# A nanobody against an Absicoccus metallophosphoesterase, swap by swap

We start with a nanobody whose three CDRs sit on a loop-rich face of the target, a metallophosphoesterase from Absicoccus. Every structure and every effect on binding that we discuss comes from computation, with no experiment behind it.

Here is the target: MTRILVISDIESPALWNATSFRQMHPIDLILSCGDLHASYLEYLVTMFSRPLYYVHGNHDLGKEPEGCICLDDDIIQTHGLRIAGLGGAFGLYEQAWLFDEKEMEKRIKKLRRKIRKQKGIDIFVSHAPCMGYGDLEDMMHQGFACFNDFLDQYHPAYMFYGHCHLEYGSFERVRHHPSGTTLINGYGYTIVEI

And here is the starting nanobody: QVQLQESGGGLVQPGGSLRLSCAASGFTISLYALSWVRQAPGEGREWVSSIYPFGGYTWYADSVKGRFTIARDNVKNTLYLLMDSLKSDDTAVYYCAKGNYVNDVSSLRYWGQGTQVTVSS

In silico complex, binder last:
């Protein structure tokens, strides 16, 4: 059993008391879905003393977090899990972590080569959601259609994402994709046991 | 103020076609995802189709895929549902809707009053 702390988009007061949190919730690794300050990630990796892997959100234009490992455009193996990452969000103009559908498709093509070497994937970490599954109505929060195709091809057990804040209307942290993948919005924090 | 007004429903024979319209005001339809939802007599609301603001991406329930086409006219600020090969199972009140989560009926916040489609054999 691997206990994963999934985080995204907003700092959580519960995590600033890391000693108490660790006693109640033994954590094996931390996965960040983006749009969190580097200092917050540096605090967490230090105080939890566990590996922290992250992707970039669309607002992550500054300093990279020390002691944390970037998953963007890569796949790693840790705790017997193959974990791949594609950060960034949908956008129509050139900015470091904004991508249109064609640009994201190109990133997926390159990632497939790395996934082939690992013979599959168990967890997919992104910032943006799949189109139709956890995205919002406005253009700034449109999901990626190519993520649906990616899940249909590789069937990871989980996809962790952020970007779409769970403070809007009806909240649904967990969704089920037709591929069989469990989709989890990591807004704030959540703990997943695999 | 967001307002949605459906029209174009009516009585049609099986195998027939209809075009539903949804006139939108208070917002620009090209900037938001929009949905069609239907409610058959005595049943809950069923999501039918959505269209995204960029890329022309369209999404359909399995029950209508291949028969229905969602479209929009950004100049007229109007959403359409082109329905072909209609079946008796398609009999329902059809609503256009706008909301937070795409294809999640419970999150749709703005609805029209609906237009009745009746397919009788």
């Amino acid at each position: 059993m691997t206990r994963i702390l999934v985080i995204s988009d907003i700092e959580s007061p519960a995590l600033w008391n890391a000693t108490s949190f660790r006693q109640m919730h033994p954590i094996d690794l931390i996965l960040s879905c983006g749009d969190l300050h580097a200092s917050y990630l540096e605090y967490l990796v230090t105080m939890f003393s566990r590996p922290l892997y992250y992707v970039h959100g669309n607002h992550d234009l500054g300093k990279e977090p020390e002691g944390c490992i970037c998953l963007d455009d890569d796949i790693i193996q840790t705790h017997g899990l193959r974990i791949a990452g594609l950060g960034g969000a949908f956008g129509l103009y050139e900015q470091a972590w904004l991508f249109d559908e064609k640009e994201m498709e190109k990133r997926i093509k390159k990632l497939r080569r790395k996934i082939r070497k690992q013979k599959g994937i168990d967890i997919f970490v992104s910032h943006a959601p799949c189109m139709g599954y956890g995205d919002l109505e406005d253009m700034m929060h449109q999901g990626f259609a190519c993520f649906n195709d990616f899940l249909d091809q590789y069937h990871p057990a989980y996809m962790f994402y952020g970007h779409c804040h769970l403070e809007y209307g009806s909240f649904e942290r967990v969704r089920h994709h037709p591929s069989g993948t469990t989709l989890i919005n990591g807004y704030g924090y959540t703990i997943v046991e695999i | 103020q967001v307002q949605l007004q459906e029209s174009g429903g009516g009585l049609v024979q099986p195998g027939g076609s209809l075009r539903l319209s949804c006139a939108a005001s208070g917002f620009t339809i090209s900037l938001y995802a929009l949905s069609w939802v239907r409610q058959a007599p005595g049943e809950g609301r069923e999501w039918v189709s959505s269209i995204y603001p960029f890329g022309g991406y369209t999404w359909y329930a399995d029950s209508v895929k291949g028969r229905f086409t969602i479209a929009r006219d950004n100049v007229k600020n109007t959403l359409y549902l082109l329905m072909d090969s209609l079946k008796s199972d398609d009999t329902a009140v059809y609503y256009c809707a706008k909301g937070n989560y795409v294809n999640d009926v419970s999150s749709l916040r703005y609805w029209g009053q609906g237009t009745q489609v009746t397919v009788s054999s």

Numbering runs sequentially along each chain, without an antibody scheme. At the centre is the target loop from M131 to Q142. The binder grips its E137 with backbone hydrogen bonds from A33, G99 and N100 and a salt bridge from K98. CDR2 lays aromatic rings against the target, and binder D104 pairs with target R175. Each trial changes the best design so far, the template, and is compared with it.

## L31R/V102Y

We begin with L31R/V102Y, which gives a large predicted loss. In the template, L31 in CDR1 grazes target E137 to M139, and V102 in CDR3 brushes the same loop. Larger side chains may not fit there, but the variant cannot be placed reliably, so crowding is only a guess.

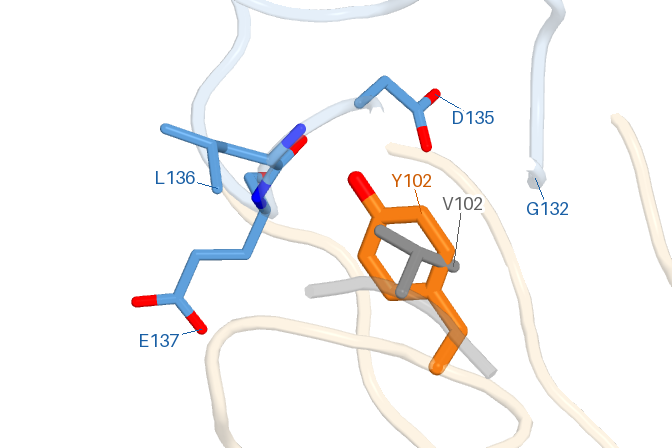
V102Y beside target G132, D135, L136 and E137, with the old side chain gray, the new one orange and target residues blue. The close-ups each come from a single predicted structure, whose polar contacts are dashed; the text counts only contacts that most of the models share.

## W59L/K98Y

With W59L/K98Y, predicted affinity decreases sharply. W59 in CDR2 covers target M131 and Y133, while K98 in CDR3 neutralizes target E137. Leucine offers less surface and tyrosine has no positive charge. Either could matter, though the variant's pose is too uncertain to check.

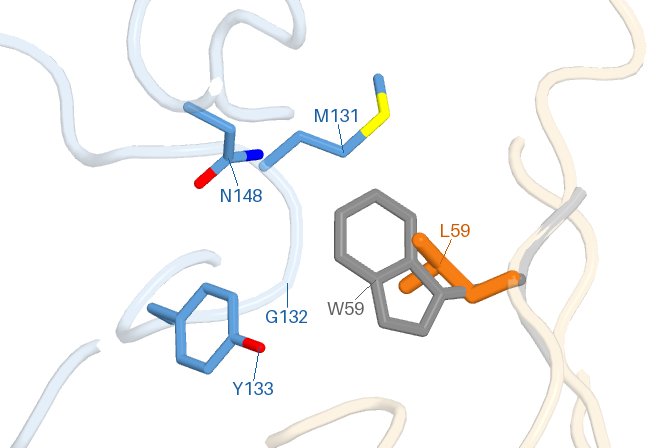
W59L, laid onto the earlier design's pose, with target M131, G132, Y133 and N148.

## Y32I/N103S

Y32I/N103S ranks far higher and becomes the template. In CDR1, Y32 rested on target E137 and D138, whereas isoleucine touches only E137. In CDR3, serine keeps asparagine's hydrogen bond to the target G132 backbone. Binder V102 now packs against target D135, and binder W59 against target N148, though some packing is lost elsewhere. Perhaps the loops settle better, but we cannot credit either swap alone.

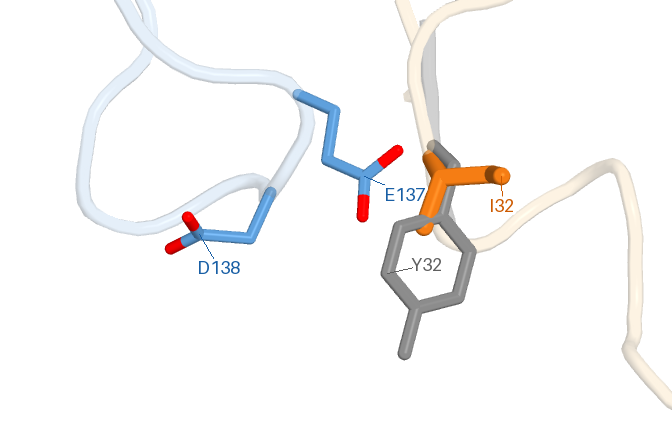
Y32I with target E137 and D138.

## Y101P/R109H

Y101P/R109H leaves predicted affinity about the same, so the template stays. Both positions are in CDR3. Proline gives up the tyrosine's packing against target G134 and L136, and neither residue at 109 makes lasting contact. Binder Y57, W59 and K98 pick up contacts, which may offset the losses.

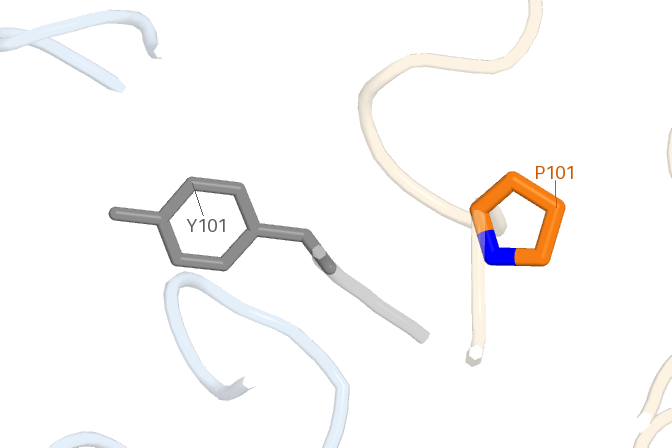
Y101P, with the old binder laid onto the new pose and no target residue near enough to draw.

## F54Y/S103N

Next comes F54Y/S103N, a large predicted loss. Either ring at CDR2 position 54 lies against target F90, L92 and M139. Asparagine at 103 touches target G132 without serine's hydrogen bond, and binder V102 stops packing against target D135. A loosened CDR3 may be the cost on this template.

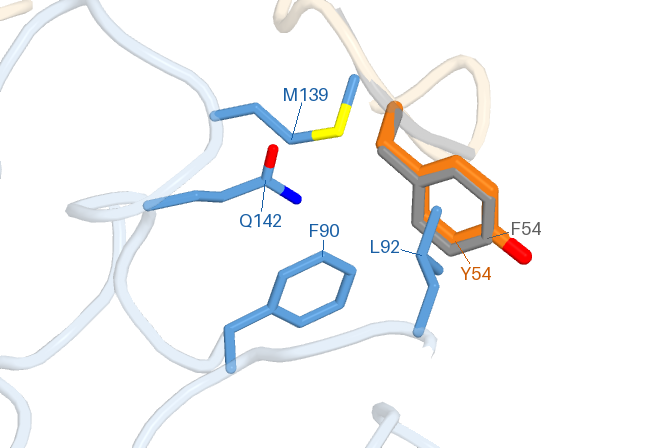
F54Y with target F90, L92, M139 and Q142.

## G55R/V102P

G55R/V102P ranks far lower, and no dependable pose emerges. G55 in CDR2 has no stable contact, but V102 shares a backbone hydrogen bond with target D135. Proline lacks an amide hydrogen and could disrupt that pairing, while replacing glycine could strain CDR2.

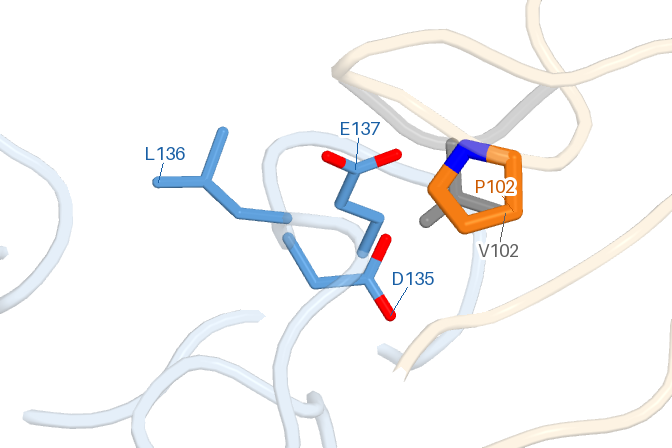
V102P with target D135, L136 and E137.

## I32Y/Y101S

Predicted affinity decreases steeply with I32Y/Y101S. Tyrosine at 32 regains target D138, but serine at 101 leaves target G134 and L136 and only skims G132 and R175. Its neighbour V102 loses its hold on target D135 and L136. Since the variant with proline at 101 held its rank, this wider disturbance may matter more than the missing ring.

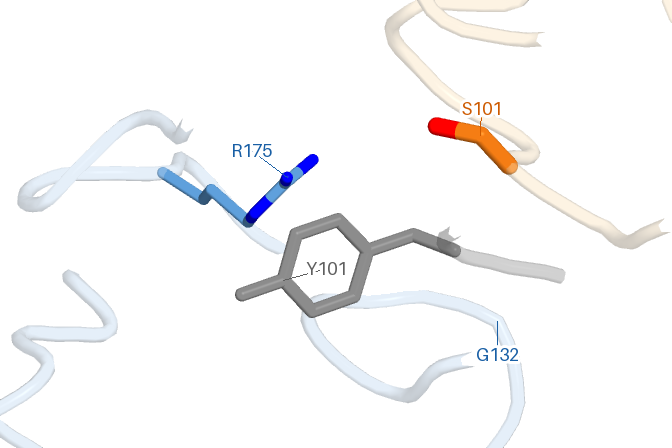
Y101S, with the old binder laid onto the new pose, near target G132 and R175.

## I29F/D104E

I29F/D104E brings a predicted gain, and we carry both swaps forward. Position 29 in CDR1 has no persistent target contact before or after, and either acid at CDR3 position 104 forms the salt bridge with target R175. These contacts do not explain the gain. Glutamate's extra reach might ease the pairing, or phenylalanine might support CDR1 from within.

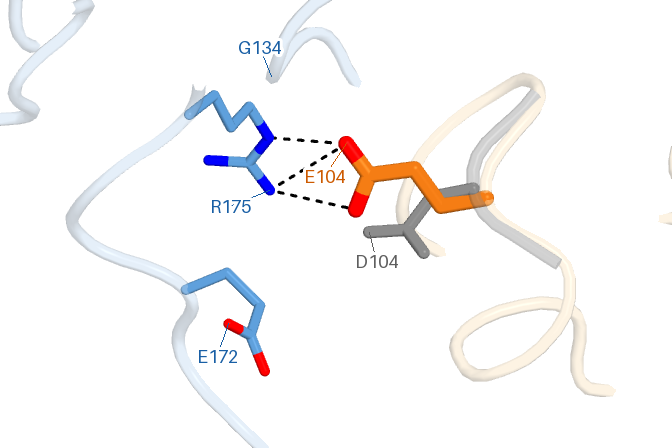
D104E with target G134, E172 and R175.

## F54Y/Y101F

F54Y/Y101F ranks lower than our new template. Y54 adds target M139 to the packing against F90 and L92. F101 keeps target G134, L136 and R175 but trades L166 for F171, and binder N100 also loses L166. That retreat from L166 may outweigh the added CDR2 contact.

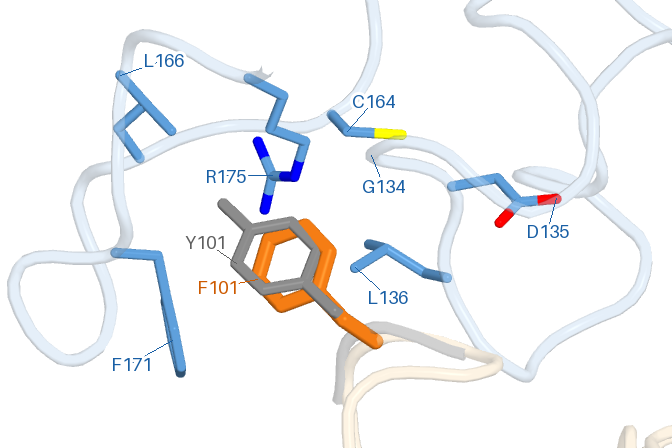
Y101F with target G134, D135, L136, C164, L166, F171 and R175.

## P53L/E104D

For P53L/E104D we see a large predicted loss. Leucine in CDR2 reaches target D138 as well as M139, and aspartate still pairs with target R175. However, binder F54 loses its backbone hydrogen bond to target Q142, and CDR3 lets go of target L166. Proline may hold CDR2 in shape, although the shorter acid could share the blame.

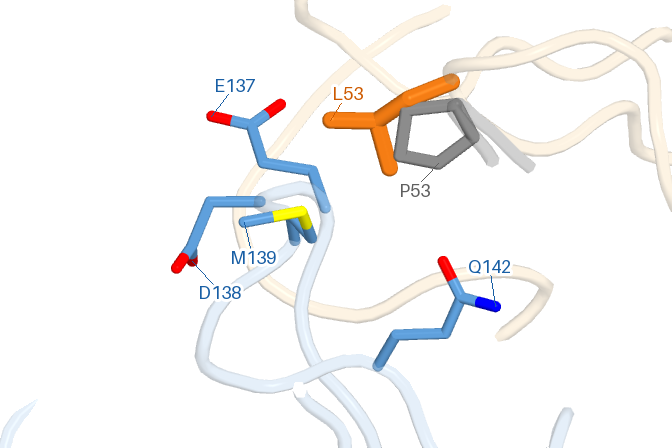
P53L with target E137, D138, M139 and Q142.

## F54Y/S103N

F54Y/S103N comes up again, and this time predicted affinity increases, giving us a new template. Y54 adds contact with target M139, N103 keeps the hydrogen bond to target G132, and binder W59 gains packing against target M131 and G132. Recall that this pair ranked far lower earlier. The two templates differ only by I29F/D104E, so the pair's modelled effect depends on its background.

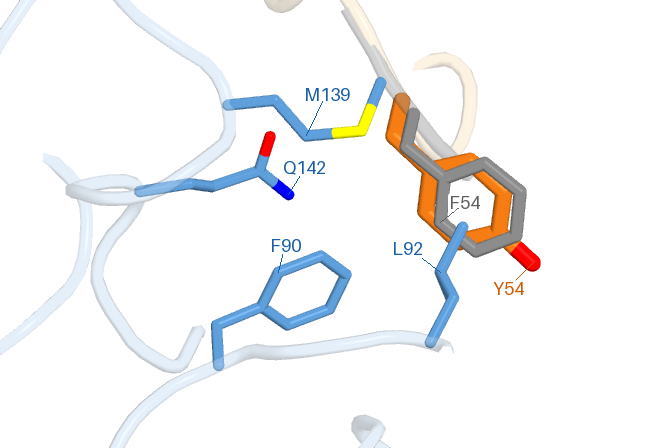
F54Y among target F90, L92, M139 and Q142.

## Y52E/Y54P

Y52E/Y54P produces a large predicted loss, with no trustworthy placement of the binder. In the template's CDR2, Y52 lies against target M131, D135 and Q142 and hydrogen-bonds to D135 and the G132 backbone. Glutamate would bring negative charge toward that aspartate, while proline would remove the ring covering target F90, L92 and M139. Both are plausible causes.

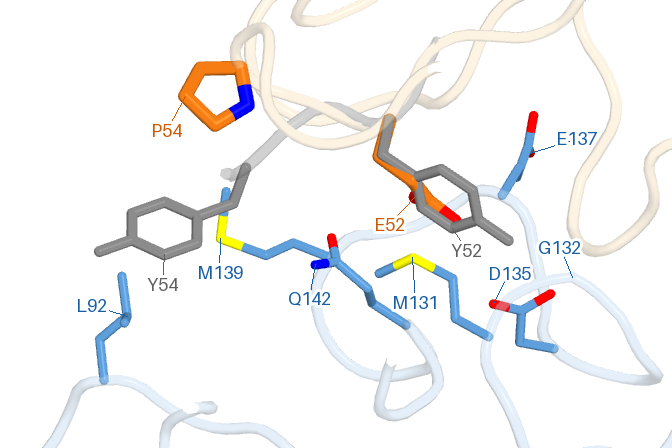
Y52E/Y54P, laid onto the earlier design's pose, with target L92, M131, G132, D135, E137, M139 and Q142.

## Y57K/W59H

With Y57K/W59H, predicted affinity decreases. Y57 in CDR2 spans target E101, M131 and A145, of which lysine keeps only M131. Histidine hardly reaches target M131 and G132, where tryptophan covered both along with Y133. Binder Y54 also loses its bond to target Q142. This patch seems to prefer broad aromatic surfaces.

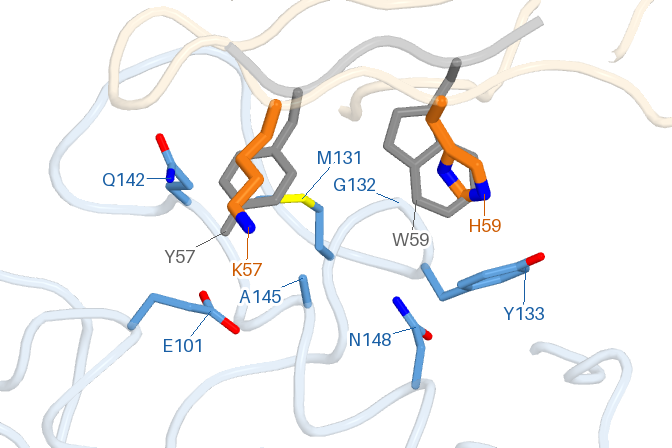
Y57K/W59H with target E101, M131, G132, Y133, Q142, A145 and N148.

## L31Y/V102N

L31Y/V102N ranks far lower. Tyrosine preserves leucine's packing and backbone bond with target M139. Asparagine keeps the backbone pairing with target D135 and adds hydrogen bonds to D135 and L136, but drops valine's packing against L136. Burying a polar amide may cost more than those bonds repay, though we cannot rule out the tyrosine.

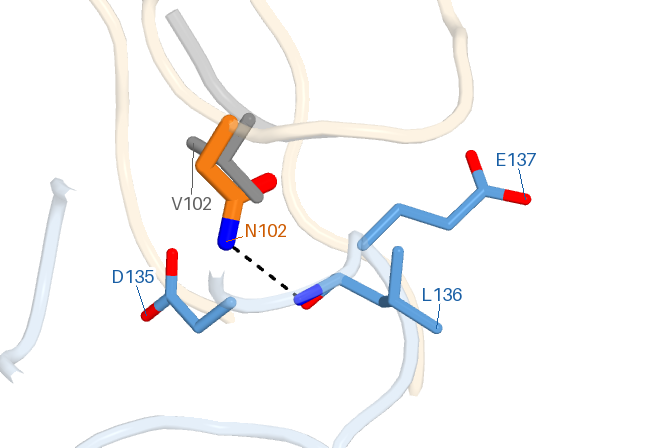
V102N with target D135, L136 and E137.

## Y54F/N100Y

A large predicted loss follows Y54F/N100Y. Position 54 keeps its contacts. In CDR3, Y100 retains the backbone bond to target E137, exchanges L166 for L136 and Y168, and bonds to the H165 backbone. Meanwhile, binder Y101 loses target L166, and binder L31 stops packing against target M139. The bulky ring may win its contacts at the expense of others.

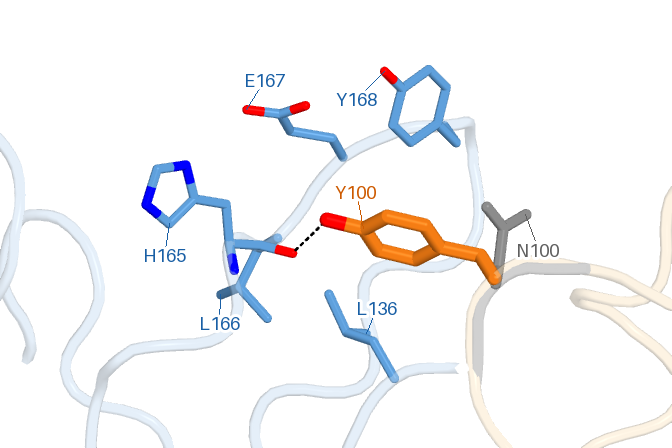
N100Y with target L136, H165, L166, E167 and Y168.

## I32Y/N100R

I32Y/N100R ranks about level with the template, which we keep. Either residue at 32 touches target E137 and D138. Like tyrosine, arginine at 100 leaves target L166 for L136 and H165, but it also forms a salt bridge with E167. That may balance losses elsewhere, including binder G99's bond to target E137.

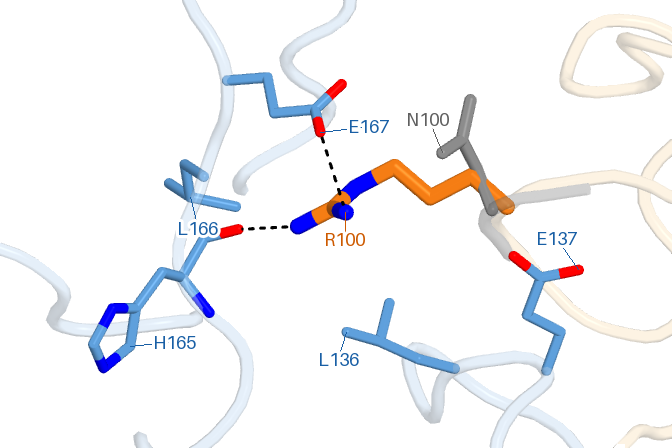
N100R with target L136, E137, H165, L166 and E167.

## I29F/Y32I/F54Y/D104E

Our best design comes from the second F54Y/S103N trial and ranks far higher than the start. It carries I29F/Y32I/F54Y/D104E, with position 103 back at asparagine, and its interface is predicted with confidence.

Here is its sequence: QVQLQESGGGLVQPGGSLRLSCAASGFTFSLIALSWVRQAPGEGREWVSSIYPYGGYTWYADSVKGRFTIARDNVKNTLYLLMDSLKSDDTAVYYCAKGNYVNEVSSLRYWGQGTQVTVSS

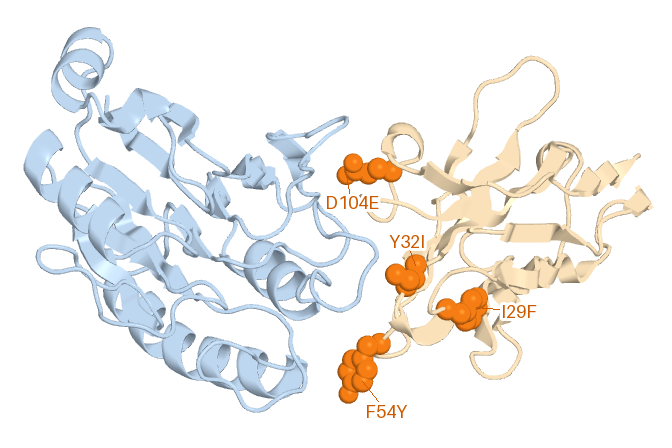
The whole final complex, with the target pale blue, the binder pale orange and side chains that differ from the start as orange spheres.

So what does this target want? The predictions favor a binder that follows the target loop backbone to backbone: L31 with target M139, A33 and N100 with target E137, and V102 with target D135. They favor a positive K98 facing target E137, an acid at 104 facing target R175, and a small polar residue at 103 that bonds to target G132.

In CDR2 they favor proline at 53 and aromatics around it, with Y52, Y57 and W59 surrounding target M131 and a ring at 54 over target F90 and L92. Binder F29, I32 and E104 belong to the favored combination, but swaps always come in pairs here, so none has individual credit. Position 101 keeps tyrosine, although its ring is dispensable in one setting.

The predictions disfavor variants that strip CDR2 of its large rings or its proline, remove the charge at 98, put tyrosine at 100, or replace the compact, nonpolar V102 with something bulky, polar or rigid. Extra contacts alone are a poor guide, so judge each swap on the template that will carry it.